Engineer: The target is an Hpt domain-containing protein from Phenylobacterium, or possibly one domain of it: MDDALVEVRRQFRQRCSGDLRALRSAMREPRGIAATSFQTMVHRISGIAGTLGFPELGAAAVEVDRDFSRDAEISLAGLQRLEIALAEVAEPPGDLSAR

The starting design is a 92-residue minibinder: NTMRDGLEELRKLRDFLEEAVKRGPEYKKRGPDALRVYRVAKPFVRNKKELEILSFAVRHARSFIRSGDLFFAKVALVFAEGMVEIFEEALA

Predicted starting complex, target first:
Amino acid sequence: MDDALVEVRRQFRQRCSGDLRALRSAMREPRGIAATSFQTMVHRISGIAGTLGFPELGAAAVEVDRDFSRDAEISLAGLQRLEIALAEVAEPPGDLSAR
Amino acid sequence: NTMRDGLEELRKLRDFLEEAVKRGPEYKKRGPDALRVYRVAKPFVRNKKELEILSFAVRHARSFIRSGDLFFAKVALVFAEGMVEIFEEALA
């Protein structure tokens, strides 16, 4: 199980790169965050991230997902928190060369 | 229900998830009743960690069945395999 979990965690991080691009795109267009595809993405992250050991990302996604469920206005601060958490998970291991 | 009944349900879930990962999103239509798997296996779970593994397997399997997103199936498979091993060792 430990080896399989390491591999699934790696794949999740790769998927988070695409999710980060989608989030940034959605934030550039006000109607973007209302799209069903964006809401589905956030819901999936909120359901998986904590399971795989990314509690900060999970918490940020849960807050945004809860706002969708309540038909509440999604705050810029909430979206920015999610963006930061996604970026931290998606960052490639080799980025150390940029220091 | 017995612990062997729970193992049988867990094996059905594991086998479904394995096939889903191999065959693709349309295989979600062949999904077992994931809530039944939970109900039958839960009484034989011995501690909080085992309950967490079972819960992750079932929750993510349900998410795959609803959405067709194979990543949920991949996650669920990890925990379903773990739970099968736990039950097999307990029954050995």

Where do they meet?

Analyst: Every structure and outcome here is computed rather than measured. The site is mostly helical. The target's M1, A4, L5, V8, F12, I48 and L52 offer nonpolar surface, alongside polar Q11 and T51, the backbone of G47, and positively charged R15 and R44.

On binder helix 4, I53 touches target M1, while F56, R59 and H60 gather around target T51. Helix 5 lays F71, F72, V78 and F79 against the site, and the binder's loop residue D69 forms salt bridges with the target arginines.

Engineer: All mutations are in the binder. What happens with R59->Y, V78->A and F79->W together?

Analyst: Predicted affinity falls sharply. Originally R59 hydrogen-bonds to target T51, V78 rests against target A4, L5 and V8, and F79 meets target M1 and T51. The variant has no reliable placement, and the blame cannot be divided. The starting design stays.

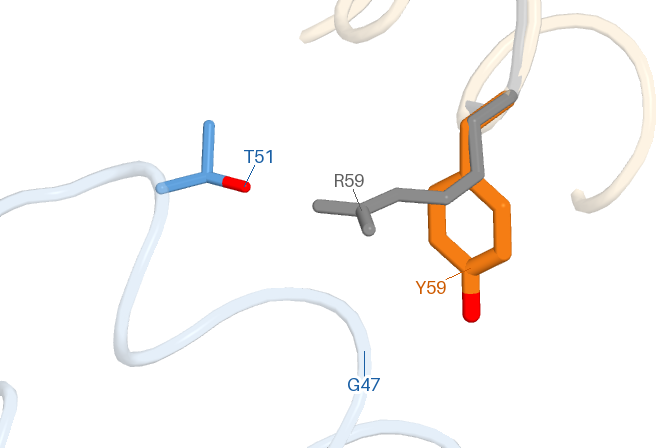
R59->Y is overlaid on the earlier pose near target G47 and T51, with the old side chain gray, the new one orange and target residues blue. These views use one predicted model apiece and draw its polar contacts as dashes; a bond that most other predictions lack is treated as absent in the text.

Engineer: And F71->M, on helix 5?

Analyst: Computed binding goes up, making this the best design so far. Methionine keeps the ring's contacts with target Q11, F12 and I48, gives up V8 and L52, and reaches R15. Binder F79 gains target L5, while binder V78 loses target V8. A flexible chain may suit this partly polar spot better than a rigid ring.

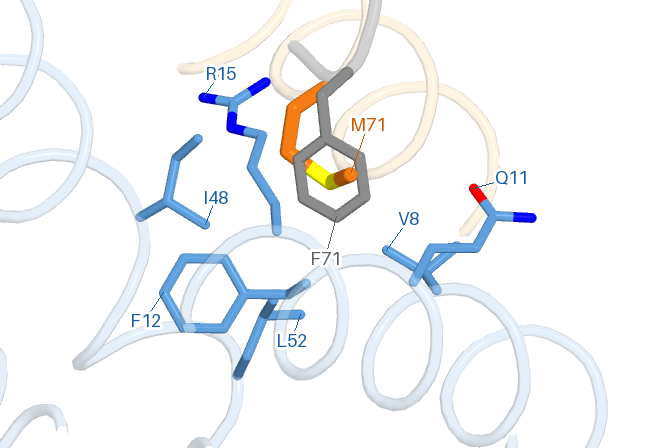
F71->M is shown with target V8, Q11, F12, R15, I48 and L52.

Engineer: From there, what does M71->I do?

Analyst: Predicted affinity falls, so methionine stays. Isoleucine touches target V8 and I48 but misses Q11, F12 and R15, and binder D69 stops packing against target R44. The shorter, branched chain probably lacks the reach.

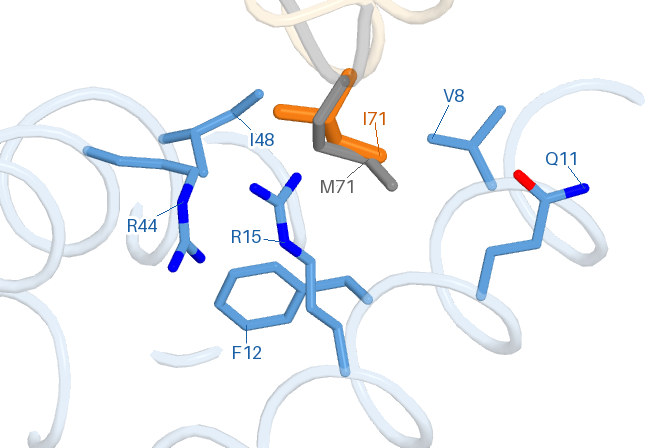
M71->I is shown with target V8, Q11, F12, R15, R44 and I48.

Engineer: How about M71->F with K28->R on helix 2 and R62->K on helix 4?

Analyst: Computed binding goes down, and none is kept. Positions 28 and 62 make no lasting target contact before or after. Phenylalanine regains target V8 and L52, but binder I53 and F79 lose target M1, and F79 also loses target L5. That agrees with the earlier preference for methionine, though the other mutations may contribute.

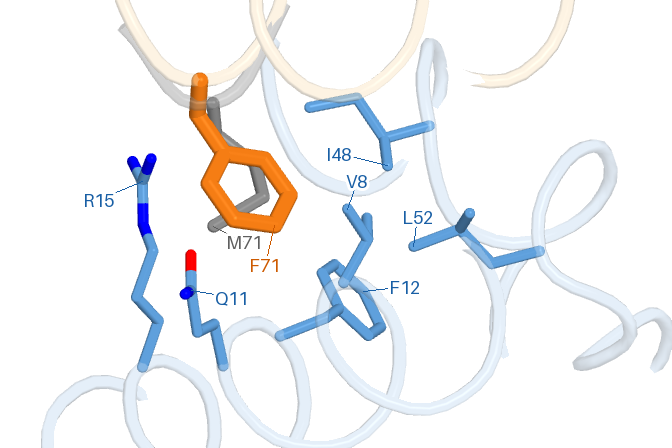
M71->F appears among target V8, Q11, F12, R15, I48 and L52.

Engineer: What about V75->H, on helix 5?

Analyst: There is a large fall in predicted affinity. Valine sits against target L52, whereas the histidine variant has no dependable bound arrangement. A larger, polar ring likely fits this nonpolar spot poorly. Valine stays.

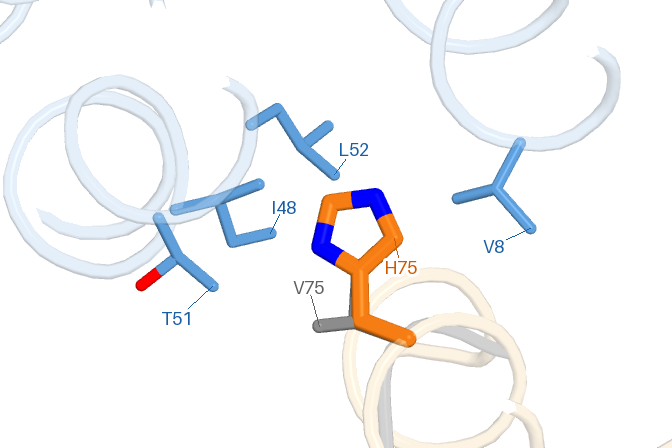
V75->H is overlaid on the earlier pose near target V8, I48, T51 and L52.

Engineer: Suppose F56->Q, M71->D and F72->N come together?

Analyst: Computed binding goes down steeply, and the set is dropped. F56 had covered target T51, M71 the patch around target F12, and F72 target R44, G47 and I48. No convincing complex emerges. Removing so much nonpolar surface at once may be responsible.

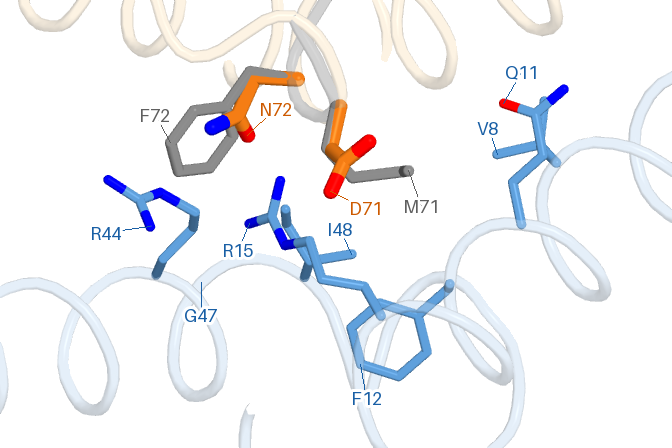
M71->D and F72->N are overlaid on the earlier pose near target F12, R15, R44 and I48.

Engineer: What does F72->M do alone?

Analyst: Predicted affinity falls. Methionine keeps target R44 and I48 but loses G47, and binder V75 shifts from target L52 to I48. This helix 5 position may prefer a broad, flat ring, and F72 remains.

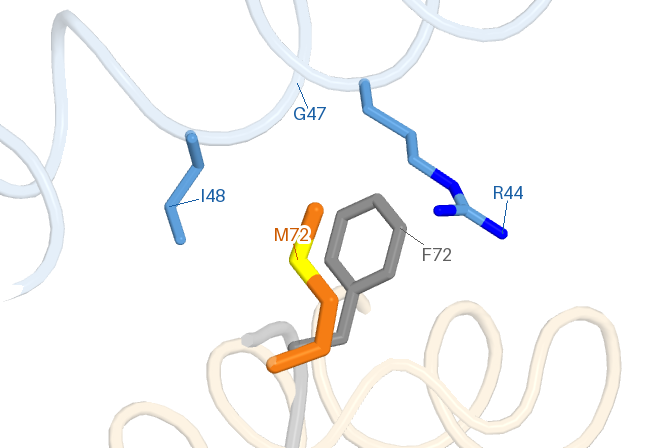
F72->M is shown beside target R44, G47 and I48.

Engineer: And F72->L?

Analyst: Computed binding goes down here too, so leucine is not kept. It holds none of the ring's target contacts steadily. Binder V78 and F79 also lose target M1, although binder V75 gains target I48. Being nonpolar seems insufficient at 72.

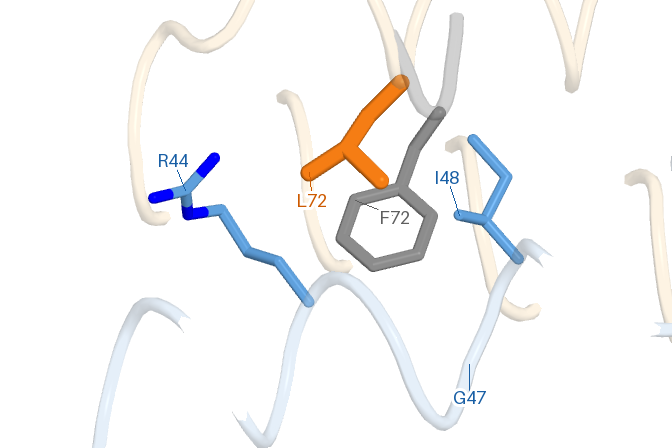
F72->L is shown beside target R44, G47 and I48.

Engineer: On helix 4, how does H60->Y fare?

Analyst: Predicted affinity falls, and histidine stays. Both side chains touch target T51 and hydrogen-bond to it and to the target's G47 backbone. Tyrosine adds packing against target G47 and I48, and binder R59 gains a bond to that backbone, while binder V75 loses target L52. The contacts do not clearly explain the fall.

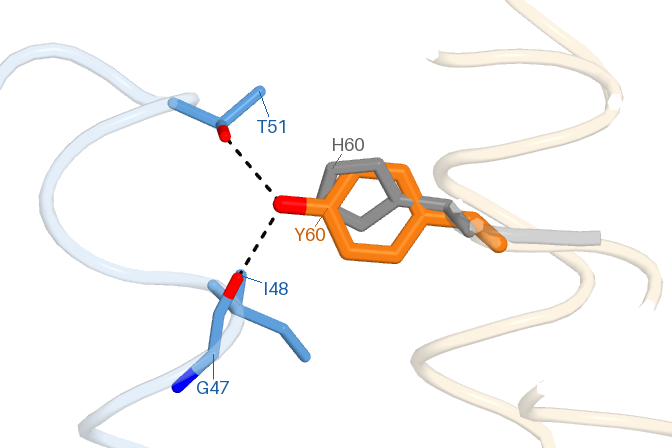
H60->Y appears with target G47, I48 and T51.

Engineer: What about H60->R?

Analyst: Computed binding goes down a long way. Histidine's hydrogen bonds to target G47 and T51 give way to an uncertain placement of the whole binder. A long, charged chain may fit badly where a compact ring sits. H60 is retained.

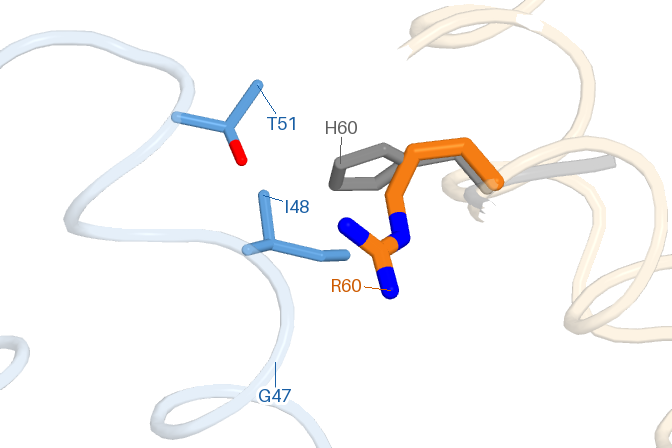
H60->R appears with target G47, I48 and T51.

Engineer: And F79->R, on helix 5?

Analyst: Predicted affinity falls heavily, so F79 stays. The ring lies against target M1, L5 and T51, whereas arginine only grazes T51. Binder V75 gains target I48, but that apparently cannot offset putting a charge on a largely nonpolar patch.

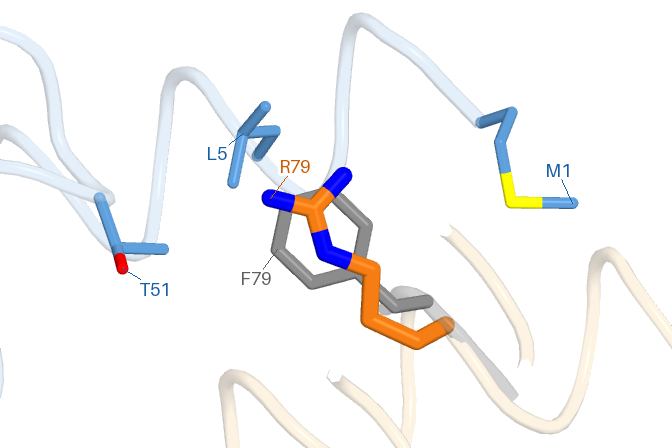
F79->R is shown with target M1, L5 and T51.

Engineer: What comes of I53->M, F56->M and F72->Y?

Analyst: Computed binding goes down sharply, and none is carried forward. The new methionines at 53 and 56 only brush their former partners, target M1 and T51 respectively. Y72 keeps target R44 and I48 without G47, and binder F79 loses target M1 and L5. Loosening around M1 is a plausible cause, but no mutation is isolated.

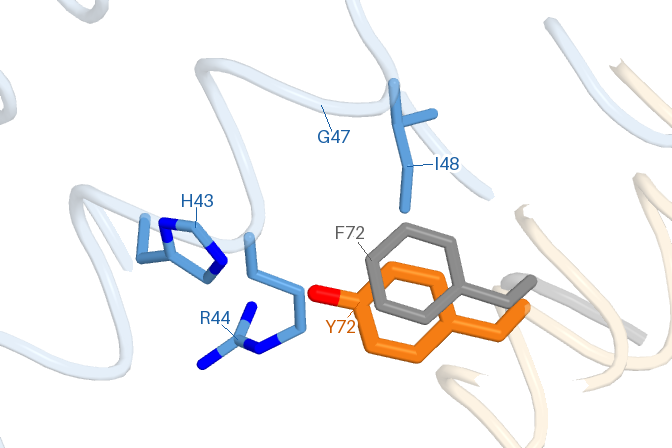
F72->Y is shown with target H43, R44, G47 and I48.

Engineer: How about R59->T, F72->Q and F79->T?

Analyst: Predicted affinity falls far below that of the best design so far, which stands. The variant replaces an arginine that hydrogen-bonds to target T51 and the rings covering target I48 and L5. Its position on the target is unresolved, so those losses are only a likely explanation.

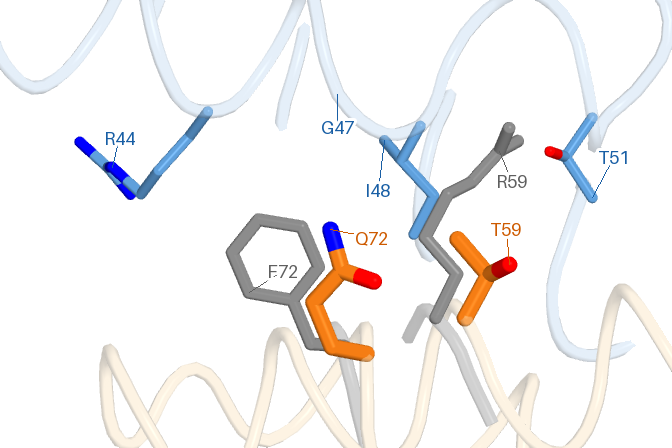
F72->Q and R59->T appear with target R44, G47, I48 and T51.

Engineer: What does R36->Y do, on helix 3?

Analyst: Predicted affinity rises, and Y36 is carried forward. Neither side chain touches the target consistently, so the contacts leave this gain unexplained.

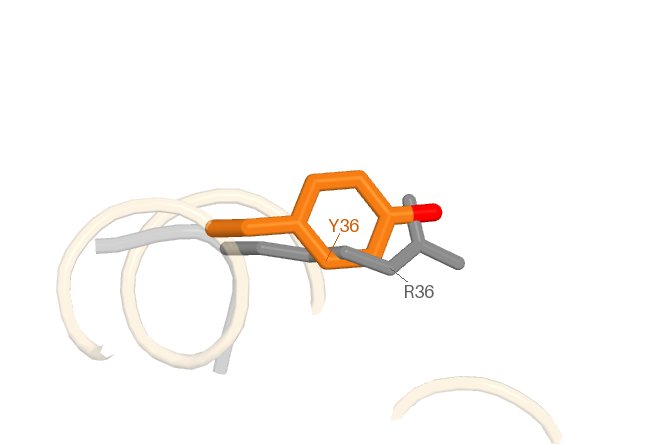
R36->Y is shown with no target residue near enough to draw.

Engineer: And K42->R on helix 3, with M71->Q and F72->Y?

Analyst: Computed binding goes up, and all three join the best design so far. Just beforehand, M71 touches target Q11, F12 and I48. Glutamine keeps I48 and hydrogen-bonds to target R15 and R44, plausibly because its amide oxygen suits arginine donors. Y72 preserves the packing against target R44 and I48, and position 42 has no stable contact either way. Binder D69 loses its packing against target R44, and binder K74 its hydrogen bond to target Q11. The credit belongs to the set.

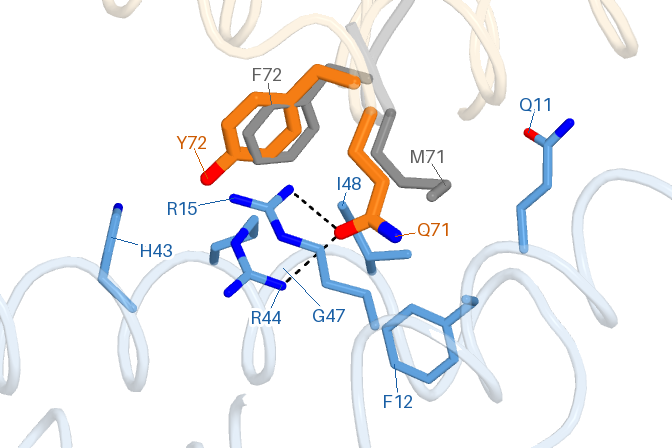
M71->Q and F72->Y are shown with target Q11, F12, R15, R44 and I48.

Engineer: What about F56->N and R66->E on helix 4, with M83->A on helix 5?

Analyst: Predicted affinity rises, and these are kept. Asparagine rests against target T51 as phenylalanine did, and binder R59 gains a hydrogen bond to the target's G47 backbone. Positions 66 and 83 have no persistent target contact before or after. A smaller residue at 56 might give R59 room, but the three effects cannot be separated.

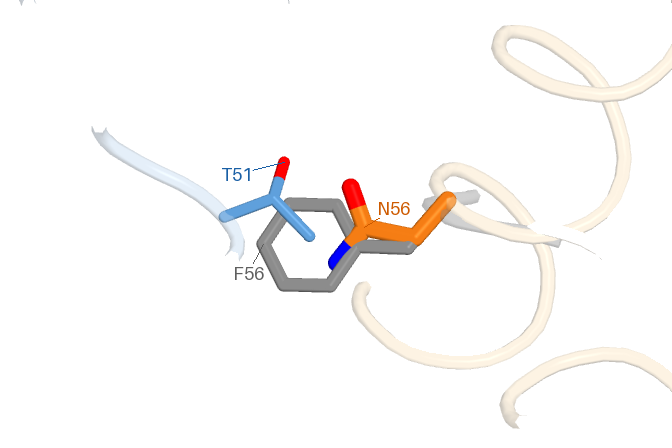
F56->N is shown beside target T51.

Engineer: Which design is best overall?

Analyst: The one carrying R36->Y, K42->R, F56->N, R66->E, F71->Q, F72->Y and M83->A. Its predicted affinity is far above the start's, and its interface is modelled with confidence: NTMRDGLEELRKLRDFLEEAVKRGPEYKKRGPDALYVYRVARPFVRNKKELEILSNAVRHARSFIESGDLQYAKVALVFAEGAVEIFEEALA

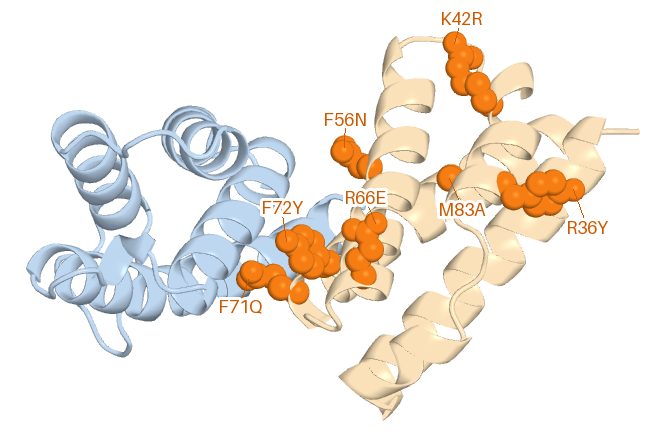
The final complex shows the target in pale blue and the binder in pale orange, with side chains that differ from the start as orange spheres.

Engineer: So what does this target want from a binder?

Analyst: The predictions favor nonpolar side chains at binder I53, V75, V78 and F79, covering target M1, A4, L5, V8 and L52. They favor hydrogen bonds from binder R59 and H60 around target G47 and T51, with small N56 acceptable alongside. Facing target R15 and R44, the favored design has acidic D69, a flexible, uncharged chain at 71, and an aromatic ring at 72 that also covers target I48.

They disfavor arginine at 60 or 79, tyrosine at 60, histidine at 75, isoleucine at 71, and leucine or methionine at 72. Replacing several nonpolar contact residues with polar ones at once also fares badly, and extra contacts alone do not guarantee higher predicted affinity.